The target is the bacterial regulatory protein RecX: MVNDVDKELSEKYCTRFGMISVEKGFISAEQVKEALSEQLDDNLANRPHRLIGRILLDRGWMTPQQIETVLNELFKRERTG

The starting binder is an antibody Fv: VH: QVQLVQSGAEVKKPGSSVKVSCKASGGTSSNDRISWVRQAPGQGLEWMGWIFLNYSYSNYAQKFQGRVIITADESSNTAYMELNSLKSEDTAVYYCAKRDFSPPGKPDSLTYNALDIWGQGTMVTVSS VL: DIVLTQTPLSLPVSLGDQASISCRSSQSLVRSNGQNYLHWYLQKPGQSPKLLIYKASNRFSGVPDRFSGSGSGTDFTLKISRVEAEDLGVYFCSQTFYSPGWTFGAGTKLELK

The two are predicted to dock like this:
């Protein structure tokens, strides 16, 4: 079962999720590009759609704690911005 | 160096369960992800699932969903694979394996998901 | 579902021969950046598998240069320029194009004639 909060935030702010992840040093810009390319390939192959955070997690490029940190930062920026 | 050491061989009856341990040592990262792969005699390799050693997050191959439970004990750096409702076709060597964690910005070493560190294997024999 | 088909399943050789092992994927394994998510392992008798080649053509640390990988998309080849006794065993290709998880070929047994 997909976490509804993770799905909504990652889907809505997919590019911003990637940018914050790079800012925090969790992944490189190249890893973000590869994850987005995999997401596209999933869609073109009619595979289930995965948000970028889930792909990064499934690749083992980000840990569950790092995903949560980025999601909290996204949530915080939306409240204050 | 990083080592994965597995529990010993087991002989089981059909319908029972087996739980294989995999202890990581030698400079492991808190971000380690342990995969489980099996090999029936004379056959190829089958990926079963993985777990982040230091987190409650795992993923299972569809073939094994509902029969396999992969867990971890962070305090001992040990992952466990439990396979339930054993059948004779589950007779295999069970391996744990991992990829070395690499820092961001190293494209050819960081983006591969090949398994480069393997445990010694655990033979599980299911027979009446 | 990606299927990896290895040929041959058994490859008898003499020491010093060149050996060539093929892996064909049912789907392309190349991403737009040109990287191929195809890897090669060797399993010697009584041992666990060991990584030889990652991303089609990159030798893993400590792998002799007599091993080379090539190919892109759906067709990949592992070559050994001069087979030595320590090279005998079962060779597997594996793919990681779609995360999570791994798919493995059935293996090619490199053995003496």
């Amino acid at each position: 079962m997909v976490n509804d909060v993770d799905k909504e935030l990652s889907e809505k702010y997919c590019t911003r999720f990637g940018m914050i992840s790079v800012e925090k040093g969790f992944i490189s810009a190249e890893q973000v590009k590869e994850a987005l390319s995999e997401q596209l390939d999933d869609n073109l192959a009619n595979r289930p759609h995965r948000l970028i955070g889930r792909i990064l997690l499934d690749r083992g490029w980000m840990t569950p704690q790092q995903i949560e940190t980025v999601l909290n930062e996204l949530f915080k920026r939306e409240r204050t911005g | 160096q990083v080592q994965l050491v597995q529990s010993g061989a087991e002989v089981k009856k059909p319908g029972s369960s087996v739980k294989v341990s995999c202890k990581a040592s030698g400079g492991t990262s808190s971000n380690d992800r342990i995969s489980w792969v099996r090999q029936a005699p004379g056959q190829g390799l089958e990926w079963m699932g993985w777990i982040f050693l230091n987190y409650s997050y795992s993923n299972y191959a569809q073939k094994f969903q509902g029969r396999v439970i992969i867990t971890a004990d962070e305090s001992s750096n040990t992952a466990y694979m439990e396979l339930n409702s054993l059948k004779s076709e589950d007779t295999a060597v069970y391996y744990c394996a991992k990829r070395d964690f690499s820092p961001p910005g190293k494209p050819d070493s960081l983006t591969y998901n090949a398994l480069d560190i393997w445990g010694q294997g655990t033979m599980v024999t299911v027979s009446s | 579902d990606i299927v990896l088909t290895q040929t041959p399943l058994s490859l008898p050789v003499s020491l010093g021969d060149q050996a060539s092992i093929s892996c064909r994927s049912s789907q392309s394994l190349v991403r737009s950046n040109g990287q191929n998510y195809l890897h090669w392992y060797l399993q010697k008798p009584g041992q666990s598998p060991k990584l030889l080649i990652y991303k089609a053509s990159n030798r893993f640390s400590g792998v002799p240069d007599r091993f080379s990988g090539s190919g892109s998309g759906t067709d990949f080849t592992l070559k050994i320029s001069r087979v030595e006794a320590e090279d005998l065993g079962v060779y597997f290709c594996s793919q990681t194009f779609y995360s999570p998880g791994w798919t493995f070929g059935a293996g090619t047994k490199l053995e003496l004639k």

The site includes an acidic helical face (E30, E34, E38, D41), a loop carrying R47 and R50, and a stretch from R54 to Q65 that turns at G60. Binder residues are marked heavy or light and numbered sequentially along each chain; unmarked residues belong to the target.

All structures and outcomes here are computed predictions, and none is measured. Each mutant is built on the running best and compared with it, and its changes carry forward only if it does better.

## Mutant 1

Is heavy S30D/F52M better, worse or a tie? Heavy S30 (CDR-H1) has no steady contact, while heavy F52 (CDR-H2) rests on T63 and P64.

Prediction: Better, and both changes carry forward.

Both new side chains lie against T63. Heavy N31 shifts to hydrogen-bond with the G60 backbone, and light S32 bonds to S37. A closer fit around the turn may help, though neither change can claim the credit alone.

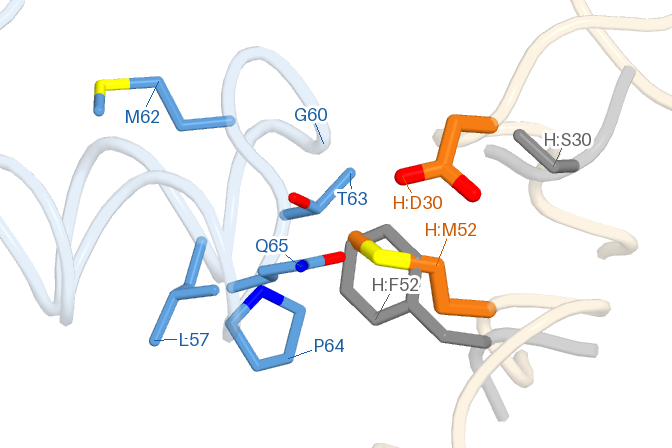
Heavy S30D/F52M near target T63 and P64, with old side chains gray, new ones orange and target residues blue. The close-ups each come from a single predicted structure, whose polar contacts are dashed; the text goes by what most predictions agree on, which may be fewer bonds.

## Mutant 2

What is the expected binding outcome of heavy N31Y with light F97Y? Heavy N31 bonds to the G60 backbone. Light F97 (CDR-L3) leans on D41, and its backbone bonds to R59.

Prediction: Probably diminished binding.

Heavy Y31 trades G60 for T63 and a bond to Q66, while light Y97 bonds to D41 and keeps R59. The new bonds apparently fail to repay what is lost, including light S32's bond to S37.

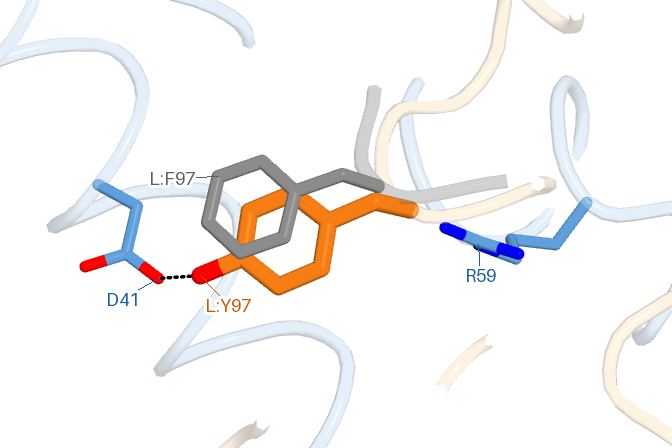
Light F97Y beside target D41 and R59.

## Mutant 3

Does heavy R33Y with light Y37L lose predicted affinity? Heavy R33 (CDR-H1) bonds to the D58 backbone. Light Y37 (CDR-L1) only grazes E34 and R59 in this model.

Prediction: Yes, affinity is lost.

Heavy Y33 bonds to the L57 backbone and covers D58 and G60, while light L37 remains a marginal contact. These contacts do not explain the loss.

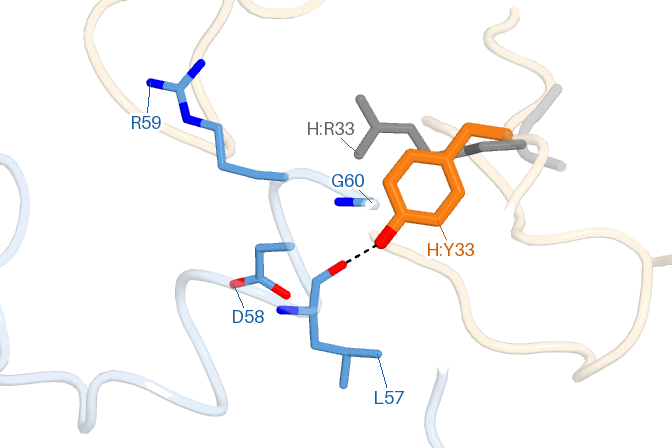
Heavy R33Y beside target L57, D58, R59 and G60.

## Mutant 4

Is heavy P104I/T111S with light R31K harmful or helpful to the complex? In CDR-H3, heavy P104 brushes F26, and heavy T111 rests on Q31 and W61. Light R31 (CDR-L1) lies against S37 and forms salt bridges with E38 and D41.

Prediction: Very harmful.

Neither new heavy residue holds a contact. Light K31 loses the salt bridges yet stays near the like-charged R59. Arginine's broad guanidinium group may span the acids in a way lysine cannot.

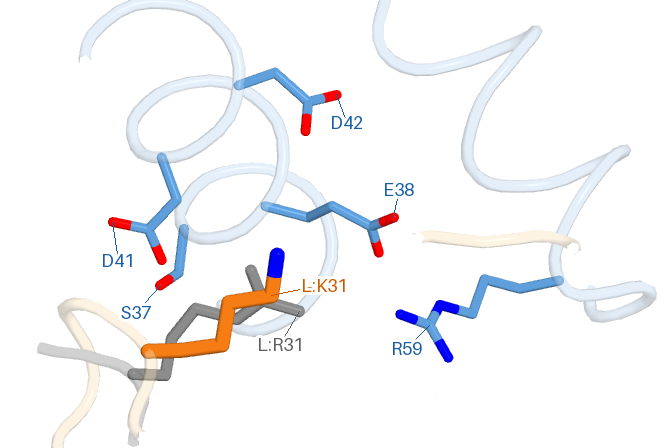
Light R31K near target S37, E38, D41 and R59.

## Mutant 5

Is heavy Y112T/N113D better, worse or a tie? In CDR-H3, heavy Y112 lies against E34 and W61, and heavy N113 against R59.

Prediction: A tie, so the running best stays.

Heavy T112 keeps only W61, while heavy D113 forms a salt bridge with R59. The charge pair may offset the lost packing.

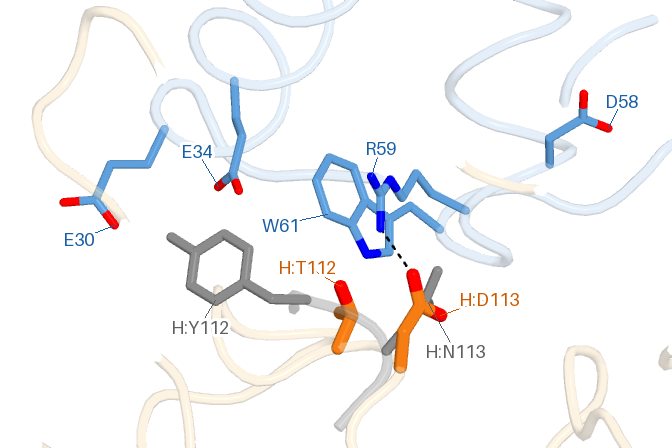
Heavy Y112T/N113D near target E34, R59 and W61.

## Mutant 6

What is the expected binding outcome of light N33R/T96L? Light N33 (CDR-L1) just reaches E34, and the backbone of light T96 (CDR-L3) bonds to R59.

Prediction: Probably much diminished binding.

The complex cannot be placed reliably, so there are no new contacts to read. Either larger side chain might crowd its loop.

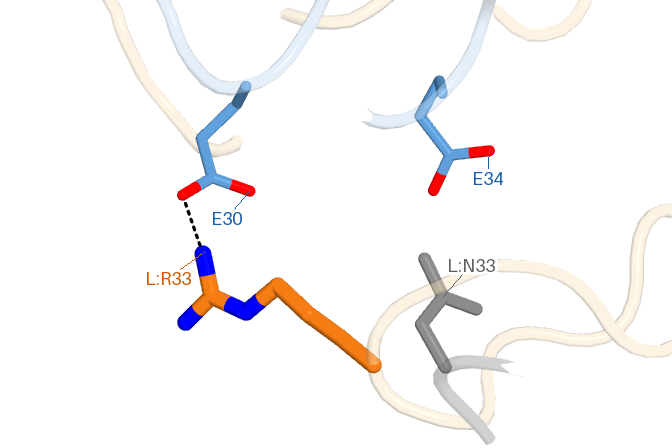
Light N33R with target E30 and E34.

## Mutant 7

Does heavy R99Y with light Y98M lose predicted affinity? Heavy R99 (CDR-H3) bonds to the backbone at R59 and G60. Light Y98 (CDR-L3) rests on R47.

Prediction: Yes, a great deal is lost.

No trustworthy binding arrangement emerges. Losing a long, charged hydrogen-bond donor at the turn could matter, as could losing the ring beside R47.

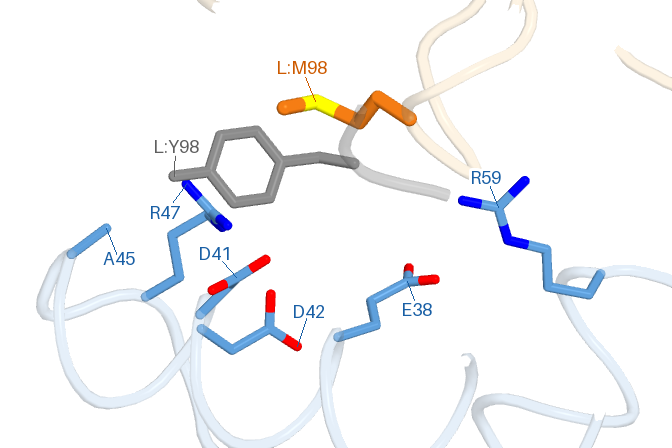
Light Y98M with target D41, D42, A45 and R47.

## Mutant 8

Is heavy F101N/L110I with light N33S harmful or helpful? Neither heavy residue, both in CDR-H3, holds a steady contact, and light N33 grazes E34.

Prediction: Helpful, and all three changes join the running best.

Light S33 hydrogen-bonds to E34, suggesting that a short hydroxyl side chain suits this carboxylate. The heavy changes still make no lasting contact, but could contribute through loop shape.

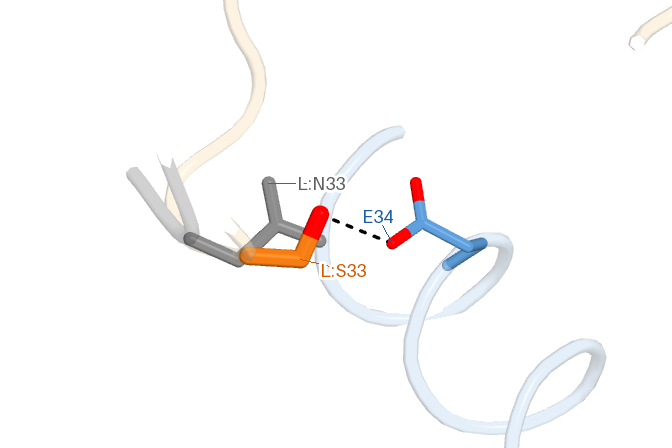
Light N33S beside target E34.

## Mutant 9

Is heavy R33E with light S32Q/S33K better, worse or a tie? Heavy R33 bonds to the D58 backbone, light S32 to S37, and light S33 to E34.

Prediction: Worse.

Heavy E33 hardly reaches the target. Light Q32 meets target K33, and light K33 pairs with E30, but light R31 loses its E38 salt bridge. Longer side chains may push CDR-L1 out of register with the helix.

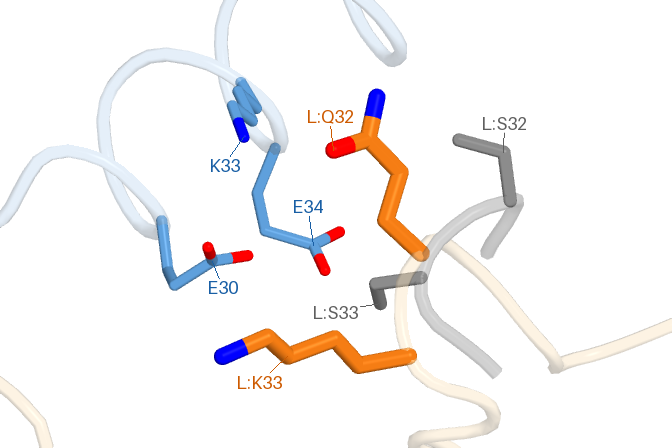
Light S32Q/S33K near target E30, K33 and E34, with the old binder laid onto the new pose.

## Mutant 10

What is the expected binding outcome of heavy Y112E with light Y37L? Heavy Y112 lies against E34 and W61. Light Y37 now bonds to E34 and rests on R59.

Prediction: Probably diminished binding.

Heavy E112 keeps only W61, and light L37 merely brushes R59. Both lose E34, and an added acid may be unwelcome near it. Light Y37L also appears in mutant 3, which casts suspicion on the leucine.

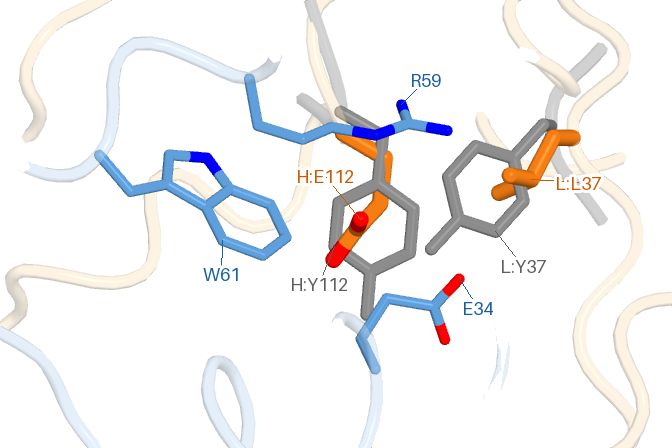
Heavy Y112E and light Y37L near target E34, R59 and W61.

## Mutant 11

Does heavy R99K/S109V/N113E lose predicted affinity? In this model of CDR-H3, heavy R99 has no steady contact, heavy S109 bonds to Q31 and touches W61, and heavy N113 bonds to the side chain and backbone of R59.

Prediction: No, affinity is preserved, and the running best stays.

Heavy K99 and heavy V109 hold no contact, while heavy E113 forms a salt bridge with R59. As in mutant 5, an acid here seems acceptable without bringing a net gain.

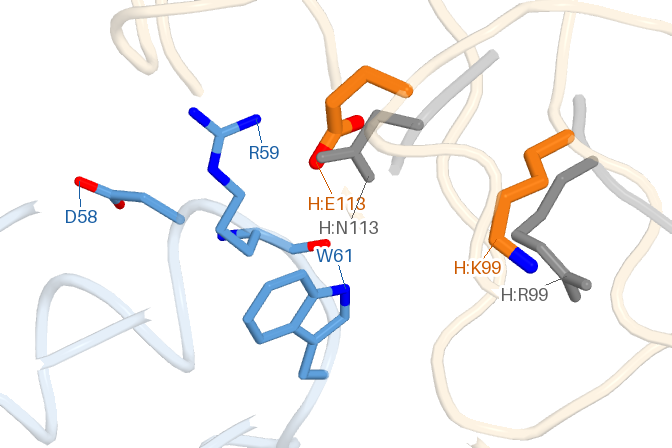
Heavy R99K/N113E near target D58, R59 and W61.

## Mutant 12

Is heavy M52N/N113W harmful or helpful? Heavy M52 rests on T63, and heavy N113 bonds to R59.

Prediction: Very harmful.

The model finds no dependable placement. Asparagine removes a nonpolar surface beside T63, and tryptophan may be too bulky beside R59; either could be responsible.

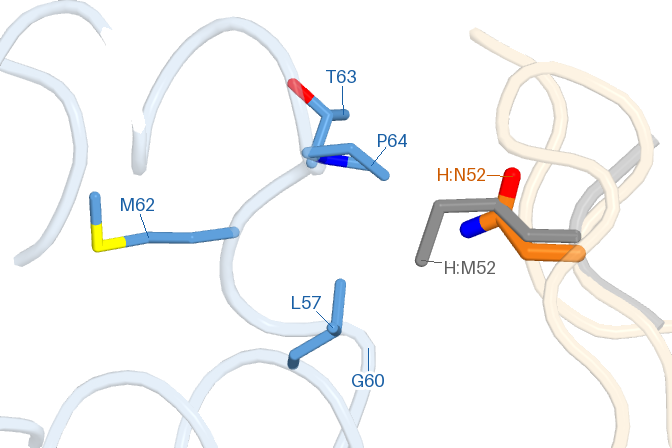
Heavy M52N near target G60, T63 and P64, with the mutant laid onto the earlier design's pose.

## Mutant 13

Is heavy R33T with light Q35N/S99A better, worse or a tie? Heavy R33 bonds to the D58 backbone, and light Q35 (CDR-L1) grazes E34. Light S99 (CDR-L3) bonds to E38 and R50 through both side chain and backbone.

Prediction: Better, and all three changes carry forward.

Light N35 bonds to E34, while light A99 keeps the backbone bonds and its packing on D58 and R59. Heavy Y112 gains a bond to E30, and light Y98 one to the D41 backbone. A closer grip on the acidic helix may explain the gain. Heavy T33 only brushes G60, so the arginine's bond appears dispensable, as does the serine hydroxyl.

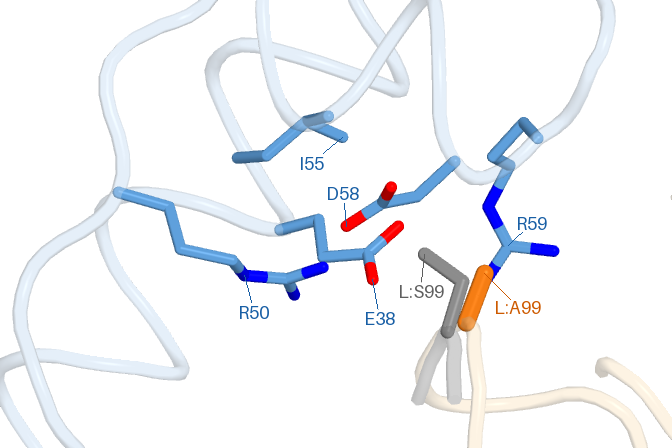
Light S99A among target E38, R50, D58 and R59.

## Mutant 14

What is the expected binding outcome of heavy M52F with light T96S? Heavy M52 lies on G60 and T63, and the light T96 backbone bonds to R59.

Prediction: Probably unchanged binding, so the running best stays.

Heavy F52 also reaches L57 and P64, but heavy N31 loses its G60 bond. Light S96 keeps the backbone bond. Either nonpolar residue seems to serve at heavy 52, so methionine may not be the source of mutant 1's gain.

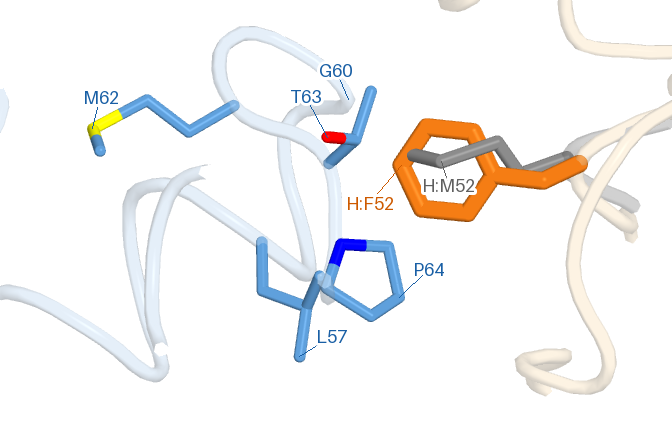
Heavy M52F near target L57, G60, T63 and P64.

## Mutant 15

Does heavy N113I with light R31N/S33Y lose predicted affinity? Heavy N113 bonds to R59, light R31 pairs with E38 and D41, and light S33 bonds to E34.

Prediction: Yes, the loss is large.

Heavy I113 scarcely meets R59 and W61, light N31 keeps only S37, and light Y33 lies on target K33 and S37. Giving up so much polar pairing at once is the likely cause.

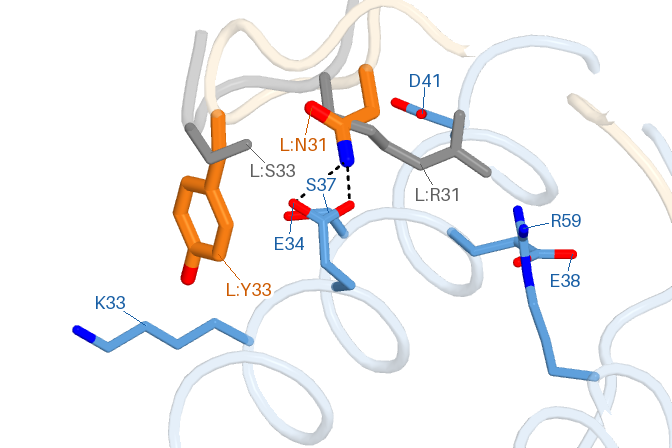
Light R31N/S33Y near target E34, S37, E38 and D41.

## Mutant 16

Is heavy N113E with light F97E harmful or helpful? Heavy N113 bonds to R59. Light F97 leans on D41, with its backbone bonded to R59.

Prediction: Harmful.

Heavy E113 pairs with R59 and bonds to W61. Light E97 keeps the backbone bond but leaves D41 for a salt bridge with R47. Since mutant 11 tolerates heavy N113E, the likelier cost is swapping a ring for an acid near D41.

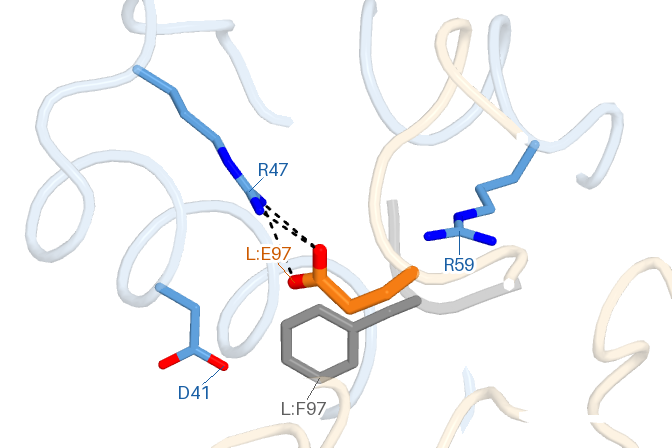
Light F97E near target D41, R47 and R59.

## Mutant 17

Is heavy N31L/Y57N with light Y37W better, worse or a tie? Heavy N31 bonds to the G60 backbone. Heavy Y57 (CDR-H2) bonds to R54 and D58 and covers L57. Light Y37 bonds to E34 and rests on R59.

Prediction: Worse.

Heavy L31 lies along W61, M62 and T63, heavy N57 hardly reaches the target, and light W37 covers E34, R59 and W61. The added packing seems a poor trade for the hydrogen bonds lost at each position.

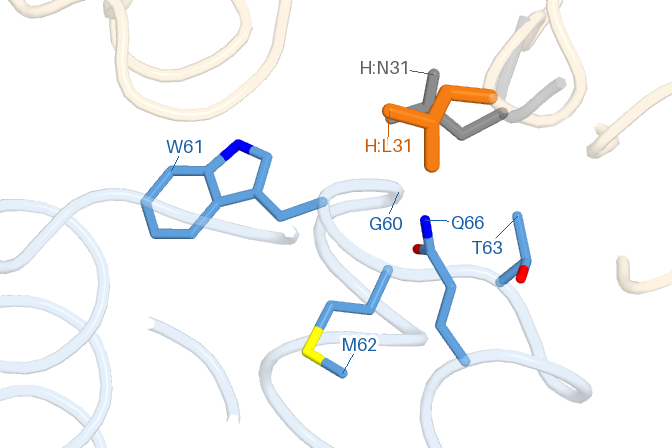
Heavy N31L beside target G60, W61, M62 and T63.

## The final design

The best overall is mutant 13, predicted to be far better than the start, with a confidently modelled interface. It carries heavy S30D/R33T/F52M/F101N/L110I and light N33S/Q35N/S99A.

Its sequence is: VH: QVQLVQSGAEVKKPGSSVKVSCKASGGTSDNDTISWVRQAPGQGLEWMGWIMLNYSYSNYAQKFQGRVIITADESSNTAYMELNSLKSEDTAVYYCAKRDNSPPGKPDSITYNALDIWGQGTMVTVSS VL: DIVLTQTPLSLPVSLGDQASISCRSSQSLVRSSGNNYLHWYLQKPGQSPKLLIYKASNRFSGVPDRFSGSGSGTDFTLKISRVEAEDLGVYFCSQTFYAPGWTFGAGTKLELK

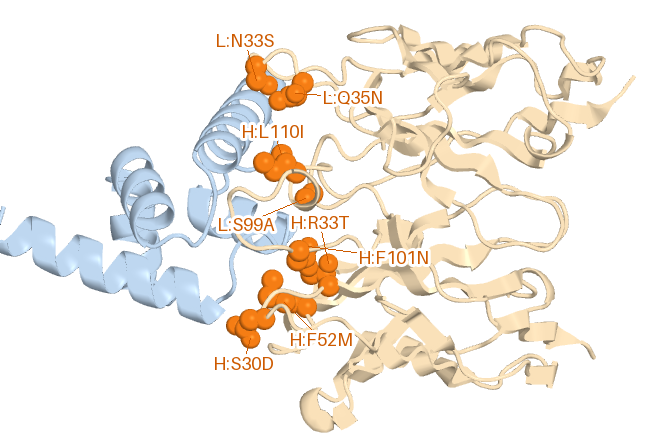
The final complex, with the target pale blue, the binder pale orange and side chains that differ from the start as orange spheres.

## What the target wants

Every mutant combines changes, so these preferences are inferred. Along the acidic helix, the predictions favor arginine at light 31 for E38 and D41, and small polar residues at light 32, 33 and 35 for S37 and E34. They also favor tyrosine at light 37, between E34 and R59, and the original rings at light 97 and 98, near D41.

Around R59, CDR-L3 works largely through its backbone, and small side chains suffice at light 96 and 99. Heavy 113 suits asparagine or an acid. From R54 to Q65, the favored design keeps asparagine at heavy 31 for the G60 backbone, a nonpolar residue at heavy 52 for T63, and tyrosines at heavy 55 and 57.

The predictions argue against large residues at light 33, hydrophobic ones at heavy 113, an acid at light 97, and replacing light R31 or light Y37. They give no reason to sacrifice well-placed hydrogen bonds just to add a salt bridge or more packing.